A nanobody against a DUF4625 domain-containing protein

The target is a DUF4625 domain-containing protein from Crocinitomicaceae. The binder is a nanobody of 114 residues, numbered sequentially along its chain rather than by an antibody scheme.

Target sequence: MKNIFMFATIALLSTSIVSCNKDKENPTIVVSTPENHTTFKWGEEVHVEATFTDDTELKSYKVFVGDADGNHNHDIGFMEEGTTTETSYEFHEHFMIPDSVASMAYIYFEVTDAEEKTTTEQVMIHFEE

Starting nanobody: QVQLQESGGGLVQAGGSLRLSCAASGSVTSKDSMGWYRQAPGKQREFVAISYGDKLFYAGSVKGRFTISRDNAKNTVYLQMNSLEPEDTAVYYCNVLGNGVQYWGQGTQVTVSA

A model of the two together, with the target as the first chain:
């Protein structure tokens, strides 16, 4: 389909190869670490590992710590953004838990593909002294 | 899709008790998180309690006074609120996190008078 679309105006006479197998699925996020509802101690390092995939092409990602409403947690300060044109991207980052009065937070994963479809995922994490 | 229906809010004097309920319909399993958040006027929504599998989590401000429980057969989560203080006045929201998606109820008002 890609070559047909690139030359559809030129090669349409060959084409009724109009039945594209258009995969319109959103990108996929698989979070390896942390597991949902993991508890960390203040001062502990948190490792964040995920795989982003799309059947055609990724575009961008954003991974950050926030509250239940998606507001960024500036005390932790973790926010990672990037671009990729691959079909699969391995995300690896980490952050430290500061002293905090908060007892939990969310790690948000946002991934956008080249067709501007966005998938989000969330993992809850908990904190104790 | 998950739909959430809260009940049990109301007006109570300080030191009193209330029991909130939230019934979930749709695709909720015992491995989904169910819990409670609250929002006081002029404040951000804050975590209260969550039930996840055999684990229970509480905000520090409510630990020892509030008890979350869950009836998986009814897909219902409860919040028993004891020793209520005026600072507990808020809209209480039911929350379900399942398959990376959050669902919110409409909220139930809890008002604790001095």
């Amino acid at each position: 389909m890609k070559n047909i679309f690139m030359f559809a105006t030129i090669a349409l006479l060959s084409t009724s190869i109009v039945s594209c197998n258009k995969d319109k699925e959103n990108p996929t996020i698989v979070v390896s670490t942390p597991e949902n509802h993991t508890t960390f101690k203040w001062g502990e390092e948190v490792h964040v590992e995920a795989t982003f995939t799309d059947d055609t092409e990724l575009k961008s990602y954003k991974v950050f710590v926030g509250d239940a409403d998606g507001n960024h947690n500036h005390d932790i300060g973790f926010m990672e953004e990037g671009t990729t044109t691959e079909t699969s991207y391995e995300f690896h980052e980490h952050f430290m838990i500061p002293d905090s009065v908060a007892s939990m937070a969310y790690i948000y994963f946002e991934v956008t593909d080249a067709e501007e479809k966005t998938t989000t995922e969330q993992v809850m994490i908990h904190f104790e002294e | 899709q998950v739909q959430l229906q809260e009940s049990g809010g109301g007006l109570v004097q300080a030191g009193g008790s209330l029991r909130l309920s939230c019934a979930a319909s749709g695709s909720v399993t015992s491995k989904d998180s169910m819990g409670w958040y609250r929002q006081a006027p002029g404040k951000q929504r804050e975590f209260v309690a969550i039930s996840y599998g055999d684990k229970l989590f509480y905000a520090g401000s409510v630990k020892g006074r509030f008890t979350i429980s869950r009836d998986n057969a009814k897909n219902t989560v409860y919040l028993q609120m004891n020793s209520l203080e005026p600072e507990d006045t808020a809209v209480y929201y039911c929350n379900v996190l399942g398959n990376g998606v959050q669902y919110w109820g409409q909220g139930t008002q809890v008002t604790v008078s001095a």

The site combines strand residues of the target, including Met104, Tyr106, Tyr108, Gln122, Met124 and His126, with loop residues such as Asn36, His37, Ala68 and Asp69. At the start, the nanobody's CDR1 and CDR2 meet the two histidines, CDR3 lies against Tyr106, Gln122 and Met124, and the framework covers Ala68, Asp69 and Met104.

All structures and outcomes here are computed by a predictive model, and none is measured. Each design is made from the running best, initially the starting nanobody, and compared with it.

1. Under S33L, F57L and V101I, predicted binding to the target is far worse. The model finds no reliable pose, and the replacements are dropped. In the starting nanobody, Ser33 of CDR1 hydrogen-bonds to target His37, Phe57 of CDR2 packs against target His37 and His126, and Val101 of CDR3 only grazes target Gln122. Leucine offers neither serine's hydroxyl nor phenylalanine's flat ring, but the effects cannot be separated here.

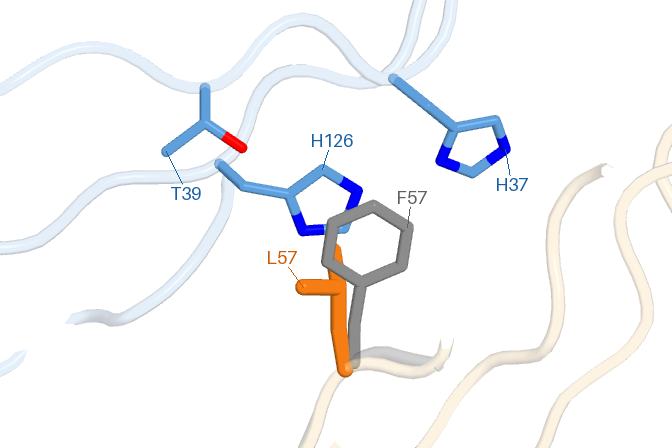
F57L laid onto the earlier pose near target His37, Thr39 and His126, with the old side chain gray, the new one orange and target residues blue. Only one of the repeated predictions is pictured each time, with dashes for its possible hydrogen bonds; only those that persist from model to model count as bonds in the text.

2. For I50V, F57V and N99L, predicted binding deteriorates sharply relative to the running best. Again no dependable pose emerges. Binder Ile50 of CDR2 rests on target Met124, while binder Asn99 of CDR3 scarcely reaches target Glu121. The valines shorten side chains that cover the target's methionine and histidines, so lost packing is a plausible cause. The starting nanobody is retained.

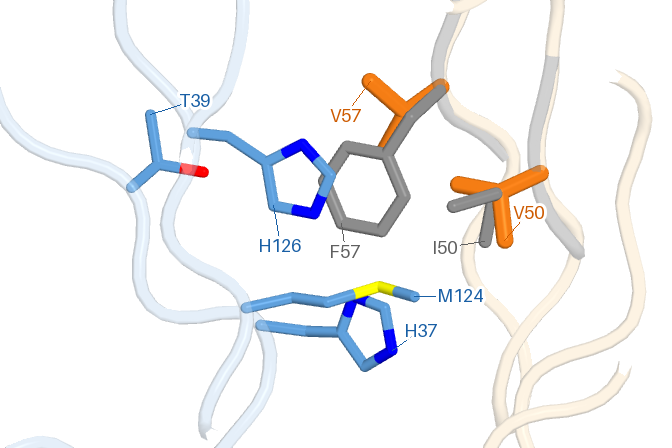
F57V and I50V laid onto the earlier pose near target His37, Thr39, Met124 and His126.

3. In this model, Q102L appears to leave the binder about as good at binding the target. Gln102 of CDR3 hydrogen-bonds to target Tyr108, Gln122 and the Ala68 backbone. Leucine gives up these side-chain bonds, but still packs against target Tyr106 and Gln122 and bonds to Gln122 through its backbone. That may be enough to compensate. With no gain, glutamine stays.

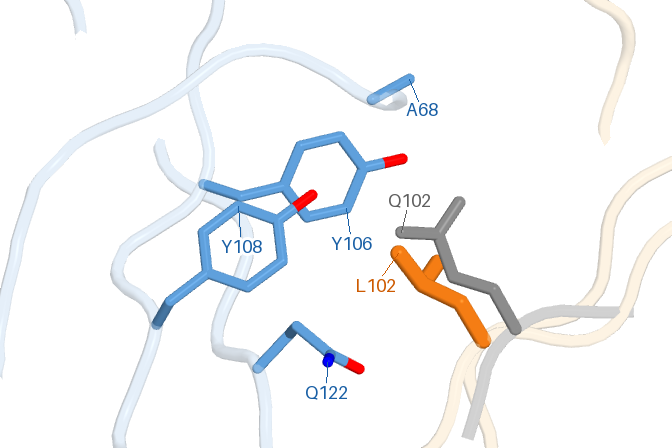
Q102L with target Ala68, Tyr106, Tyr108 and Gln122.

4. With Y52Q, F57L and Q102Y in place, predicted binding falls. In CDR2, Gln52 trades tyrosine's packing on target His37 for a hydrogen bond to the target's Asn36 backbone, and Leu57 loses target His126. The large Tyr102 reaches target Asn36, His37 and Met124, but the pose shifts. Binder Tyr37 loses its packing on target Ala68 and its bond to Tyr106, and binder Arg45 loses its salt bridge to target Asp69. The new contacts apparently do not repay these losses, and the design is set aside.

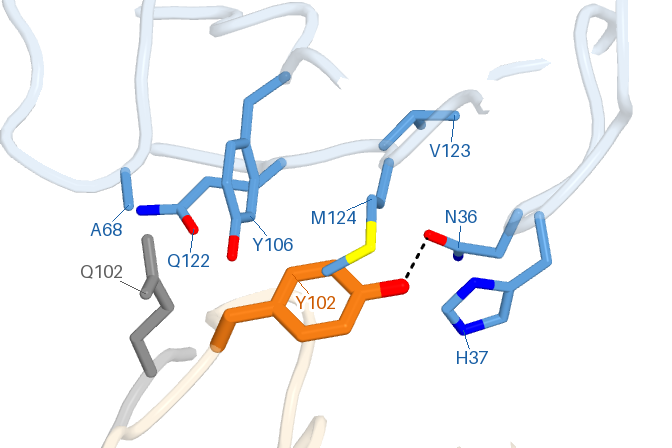
Q102Y with target Asn36, His37, Ala68, Tyr106, Gln122, Val123 and Met124.

5. Predicted affinity after L97Y stands above that of the running best. Leu97 of CDR3 packs only against target Met124. Tyrosine keeps that contact, extends the packing to target Asn36, Tyr106 and Gln122, and hydrogen-bonds to Asn36 and the Gln122 backbone. A broad ring with a polar tip seems to suit this partly hydrophobic, partly polar patch. The gain comes even though binder Ser33 and Phe57 lose their hold on target His37, and binder Tyr37 its bond to target Tyr106. This design becomes the running best.

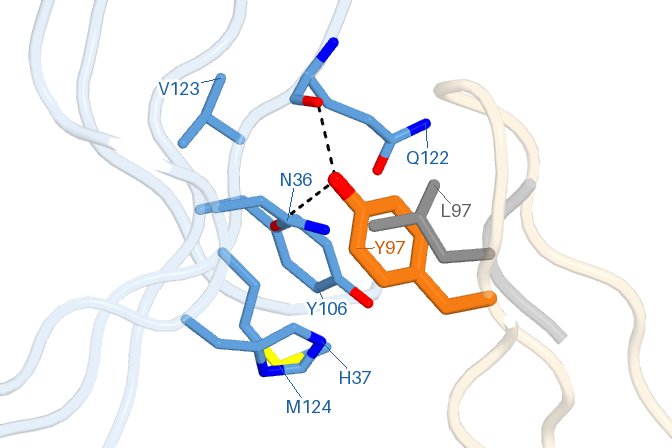
L97Y with target Asn36, His37, Tyr106, Gln122, Val123 and Met124.

6. Under S33L alone, predicted binding is far worse. No trustworthy pose remains, although binder Ser33 now only brushes target His37 and Met124. So slight a contact suggests that the position has little room for a bulky, nonpolar side chain. Serine is kept, and this replacement could by itself account for the outcome of design 1.

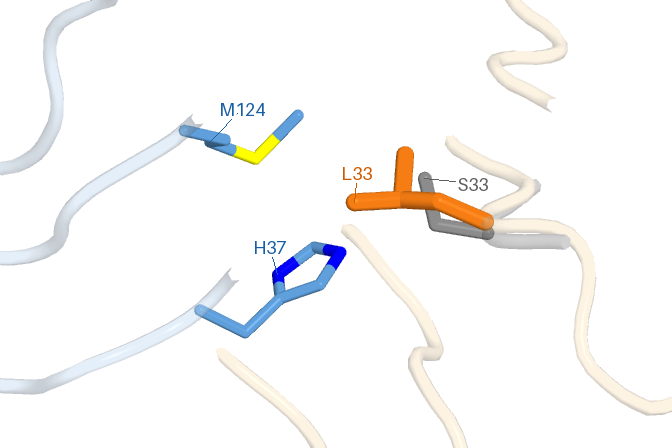
S33L laid onto the earlier pose near target His37 and Met124.

7. For Y52L, K55N and F57L, all in CDR2, predicted binding deteriorates greatly. The model cannot place the nanobody with confidence. In the running best, Tyr52 lies against target His37 and Phe57 against target His126, while Lys55 hardly meets His37. Aromatic rings pack well against histidine, so removing both is a likely cause, though neither is tested alone here. None of the replacements is kept.

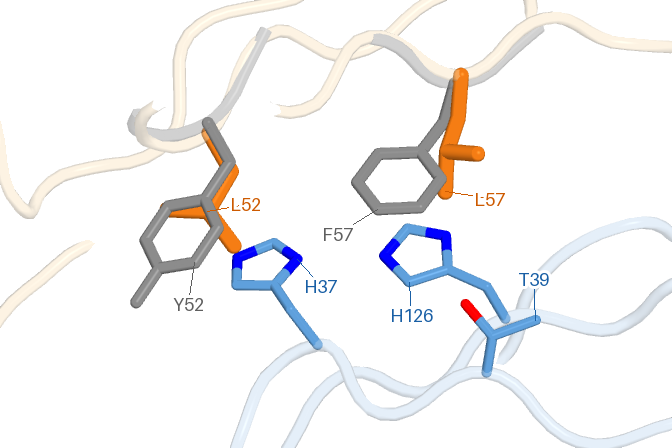
F57L and Y52L laid onto the earlier pose near target His37, Thr39 and His126.

8. In this model, I50F, Y52S and Y97E appear to leave the binder much worse at binding the target. The pose becomes uncertain. Phenylalanine adds bulk where binder Ile50 meets target Met124, serine removes the ring beside target His37, and glutamate puts a charge where binder Tyr97 covers target Tyr106 and Met124. Any of these could be costly, and all are discarded.

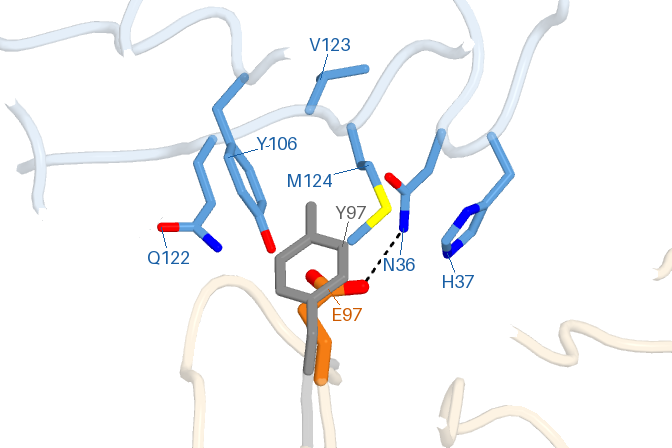
Y97E with target Asn36, His37, Tyr106, Gln122, Val123 and Met124.

9. With Q102I in place, predicted binding falls. Binder Gln102 here packs against target Ala68 and Tyr106 and hydrogen-bonds to Tyr106, Gln122 and the Ala68 backbone. Isoleucine keeps only the packing on Tyr106. The tolerated leucine of design 3 retained contact with Gln122, so losing that contact may matter more than losing polarity, although the two designs also differ at binder position 97. Glutamine stays.

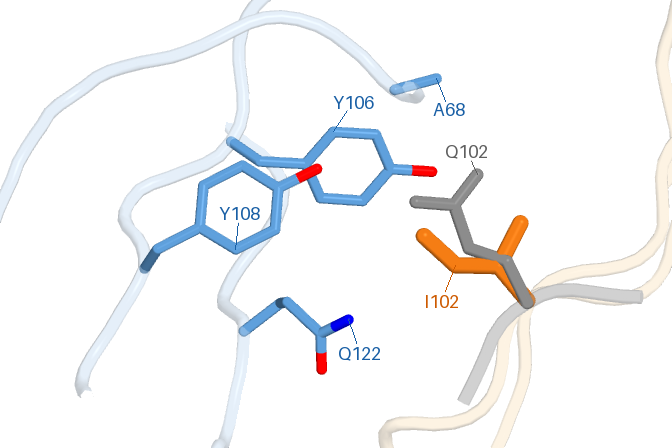
Q102I with target Ala68, Tyr106, Tyr108 and Gln122.

10. Predicted affinity after F57Y stands roughly level with that of the running best. Both rings pack against target His126, and the added hydroxyl finds no partner. The ring seems to be the useful part, and Phe57 is retained.

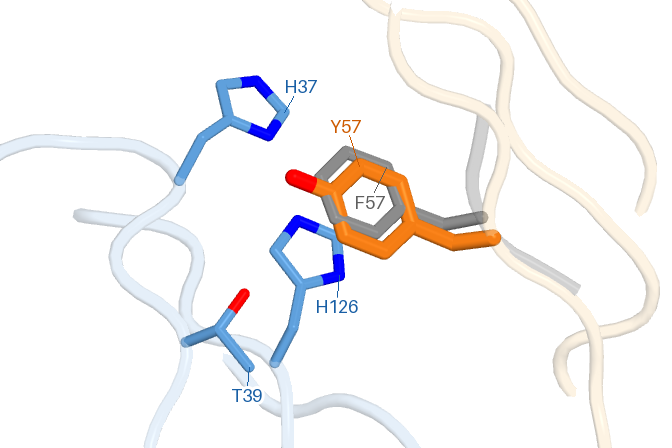
F57Y with target His37, Thr39 and His126.

11. Under S33L, Y52L and G100K, predicted binding is far worse. The nanobody has no credible pose. Binder Tyr52 loses the ring that meets target His37, and lysine may constrain CDR3 where Gly100 bonds through its backbone to target Gln122. Because S33L is so damaging alone, however, little can be learned about its companions. The running best is unchanged.

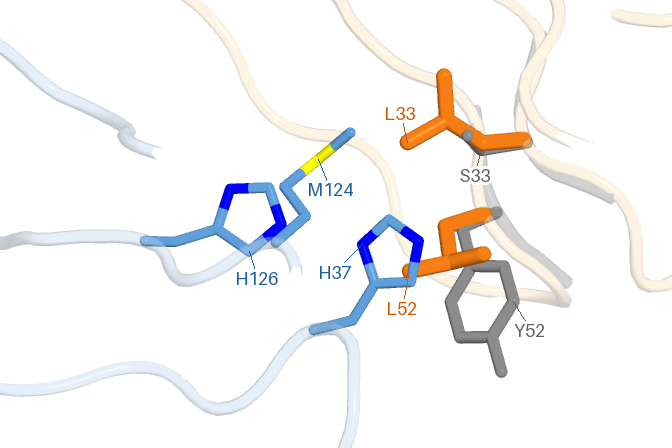
S33L and Y52L laid onto the earlier pose near target His37, Met124 and His126.

12. For Y52F, F57Y and Y97L, predicted binding deteriorates steeply. Binder Phe52 still packs against target His37, and binder Tyr57 adds packing and a hydrogen bond to that residue's backbone. Leu97, however, reaches only target Met124, giving up Asn36, Tyr106 and Gln122. Designs 5 and 10 make this reversal the leading suspect, though the missing hydroxyl at position 52 may contribute. The design is not carried forward.

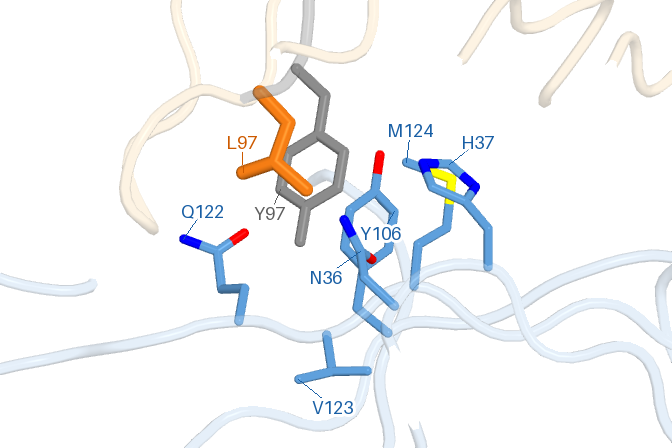
Y97L with target Asn36, His37, Tyr106, Gln122, Val123 and Met124.

13. In this model, G53L, F57Y and V101R appear to leave the binder better at binding the target. The local contacts do not explain why: Leu53 of CDR2, like glycine, makes no steady contact, Tyr57 still rests on target His126, and Arg101, like valine, only skims target Gln122. Elsewhere, binder Tyr97 gains a hydrogen bond to the target's Met124 backbone, and binder Gln102 gains packing on Gln122. Since F57Y alone is neutral, the other replacements or the combination may settle the loops indirectly. All three pass into the new running best.

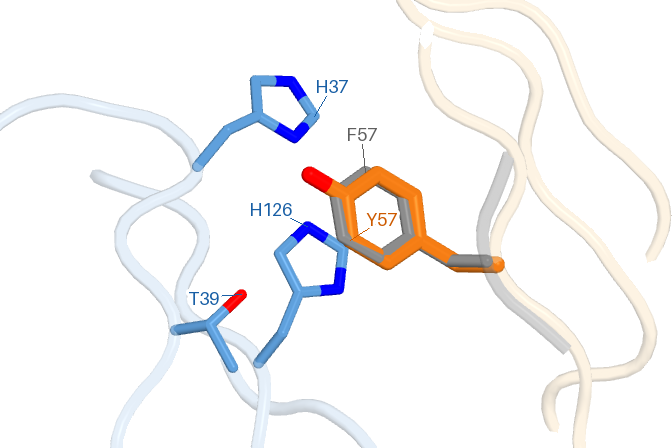
F57Y with target His37, Thr39 and His126.

14. With Y57R in place, predicted binding falls a long way. Arginine packs against target Ser103, hydrogen-bonds to His126 and forms a salt bridge with Glu128. Yet the ring's packing on His126 is gone, and binder Gly100 loses its backbone bond to target Gln122. Polar contacts from a flexible side chain appear to be a poor substitute for an aromatic face here, and Tyr57 stays.

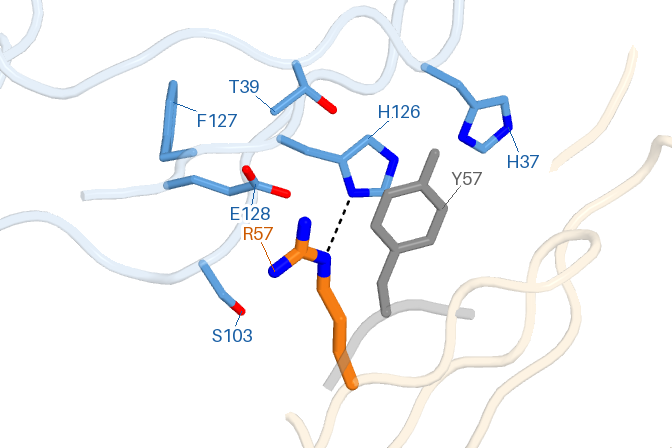
Y57R with target His37, Thr39, Ser103, His126, Phe127 and Glu128.

15. Predicted affinity after D32S, L53G and K55Y stands far below that of the running best. None of these CDR1 and CDR2 positions touches the target steadily before or after, so the contacts offer no explanation. L53G undoes part of design 13, which is consistent with an indirect role for Leu53 but does not isolate it. The replacements are dropped.

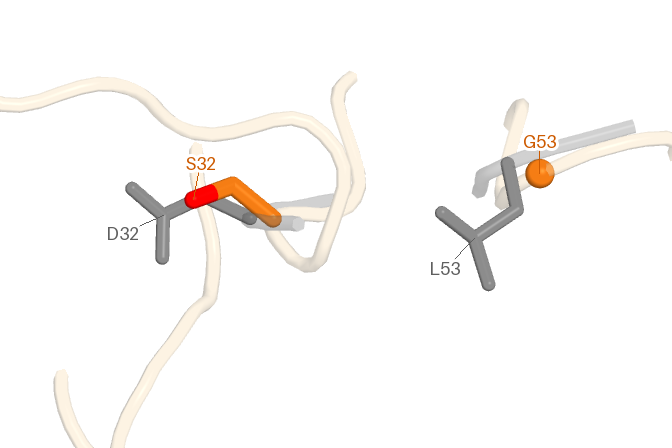
D32S and L53G, with no target residue close enough to be drawn.

16. Under S33H, I50F and Y57S, predicted binding is far worse. No pose is predicted with confidence. In the running best, Ser33 again hydrogen-bonds to target His37, Ile50 meets target Met124 and Tyr57 covers target His126. Crowding at the first two positions and loss of the ring at the third are all plausible causes, and none of the replacements is kept.

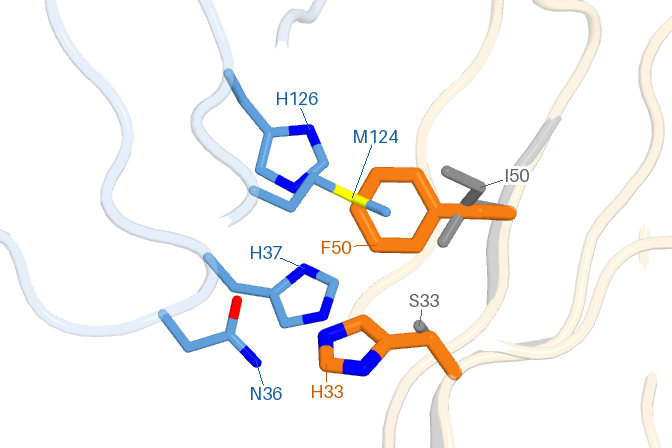
S33H and I50F laid onto the earlier pose near target Asn36, His37, Met124 and His126.

The best design overall is design 13, carrying G53L, F57Y, L97Y and V101R. It is predicted to bind far better than the starting nanobody, with a confidently modelled interface.

Final nanobody: QVQLQESGGGLVQAGGSLRLSCAASGSVTSKDSMGWYRQAPGKQREFVAISYLDKLYYAGSVKGRFTISRDNAKNTVYLQMNSLEPEDTAVYYCNVYGNGRQYWGQGTQVTVSA

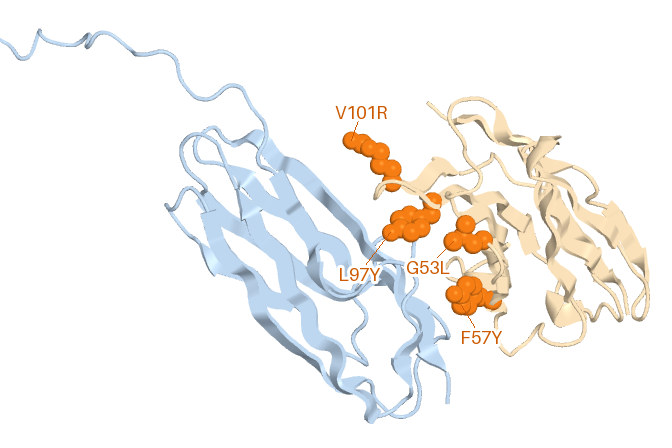
The final complex, with the target pale blue, the nanobody pale orange and the side chains that differ from the start shown as orange spheres.

Against this target, the predictions favor tyrosine at binder position 97, where it packs across target Asn36, Tyr106, Gln122 and Met124 while forming hydrogen bonds. They favor phenylalanine or tyrosine at position 57 against target His126, and a small serine at position 33 beside target His37. Position 102 does well with glutamine, which reaches both Tyr106 and Gln122 of the target; leucine is tolerated in the starting background.

Binder Ile50 on target Met124, Tyr52 on target His37 and Gly100 at target Gln122 are worth keeping, although none is replaced alone. So are Leu53 and Arg101, whose separate effects are unknown, and the framework contacts: Tyr37 and Trp104 on target Ala68, Phe47 on target Met104, and Arg45 paired with target Asp69. The predictions argue against bulk at position 33, isoleucine at 102, and giving up the ring at 57 or 97, even where a salt bridge is gained in exchange at 57.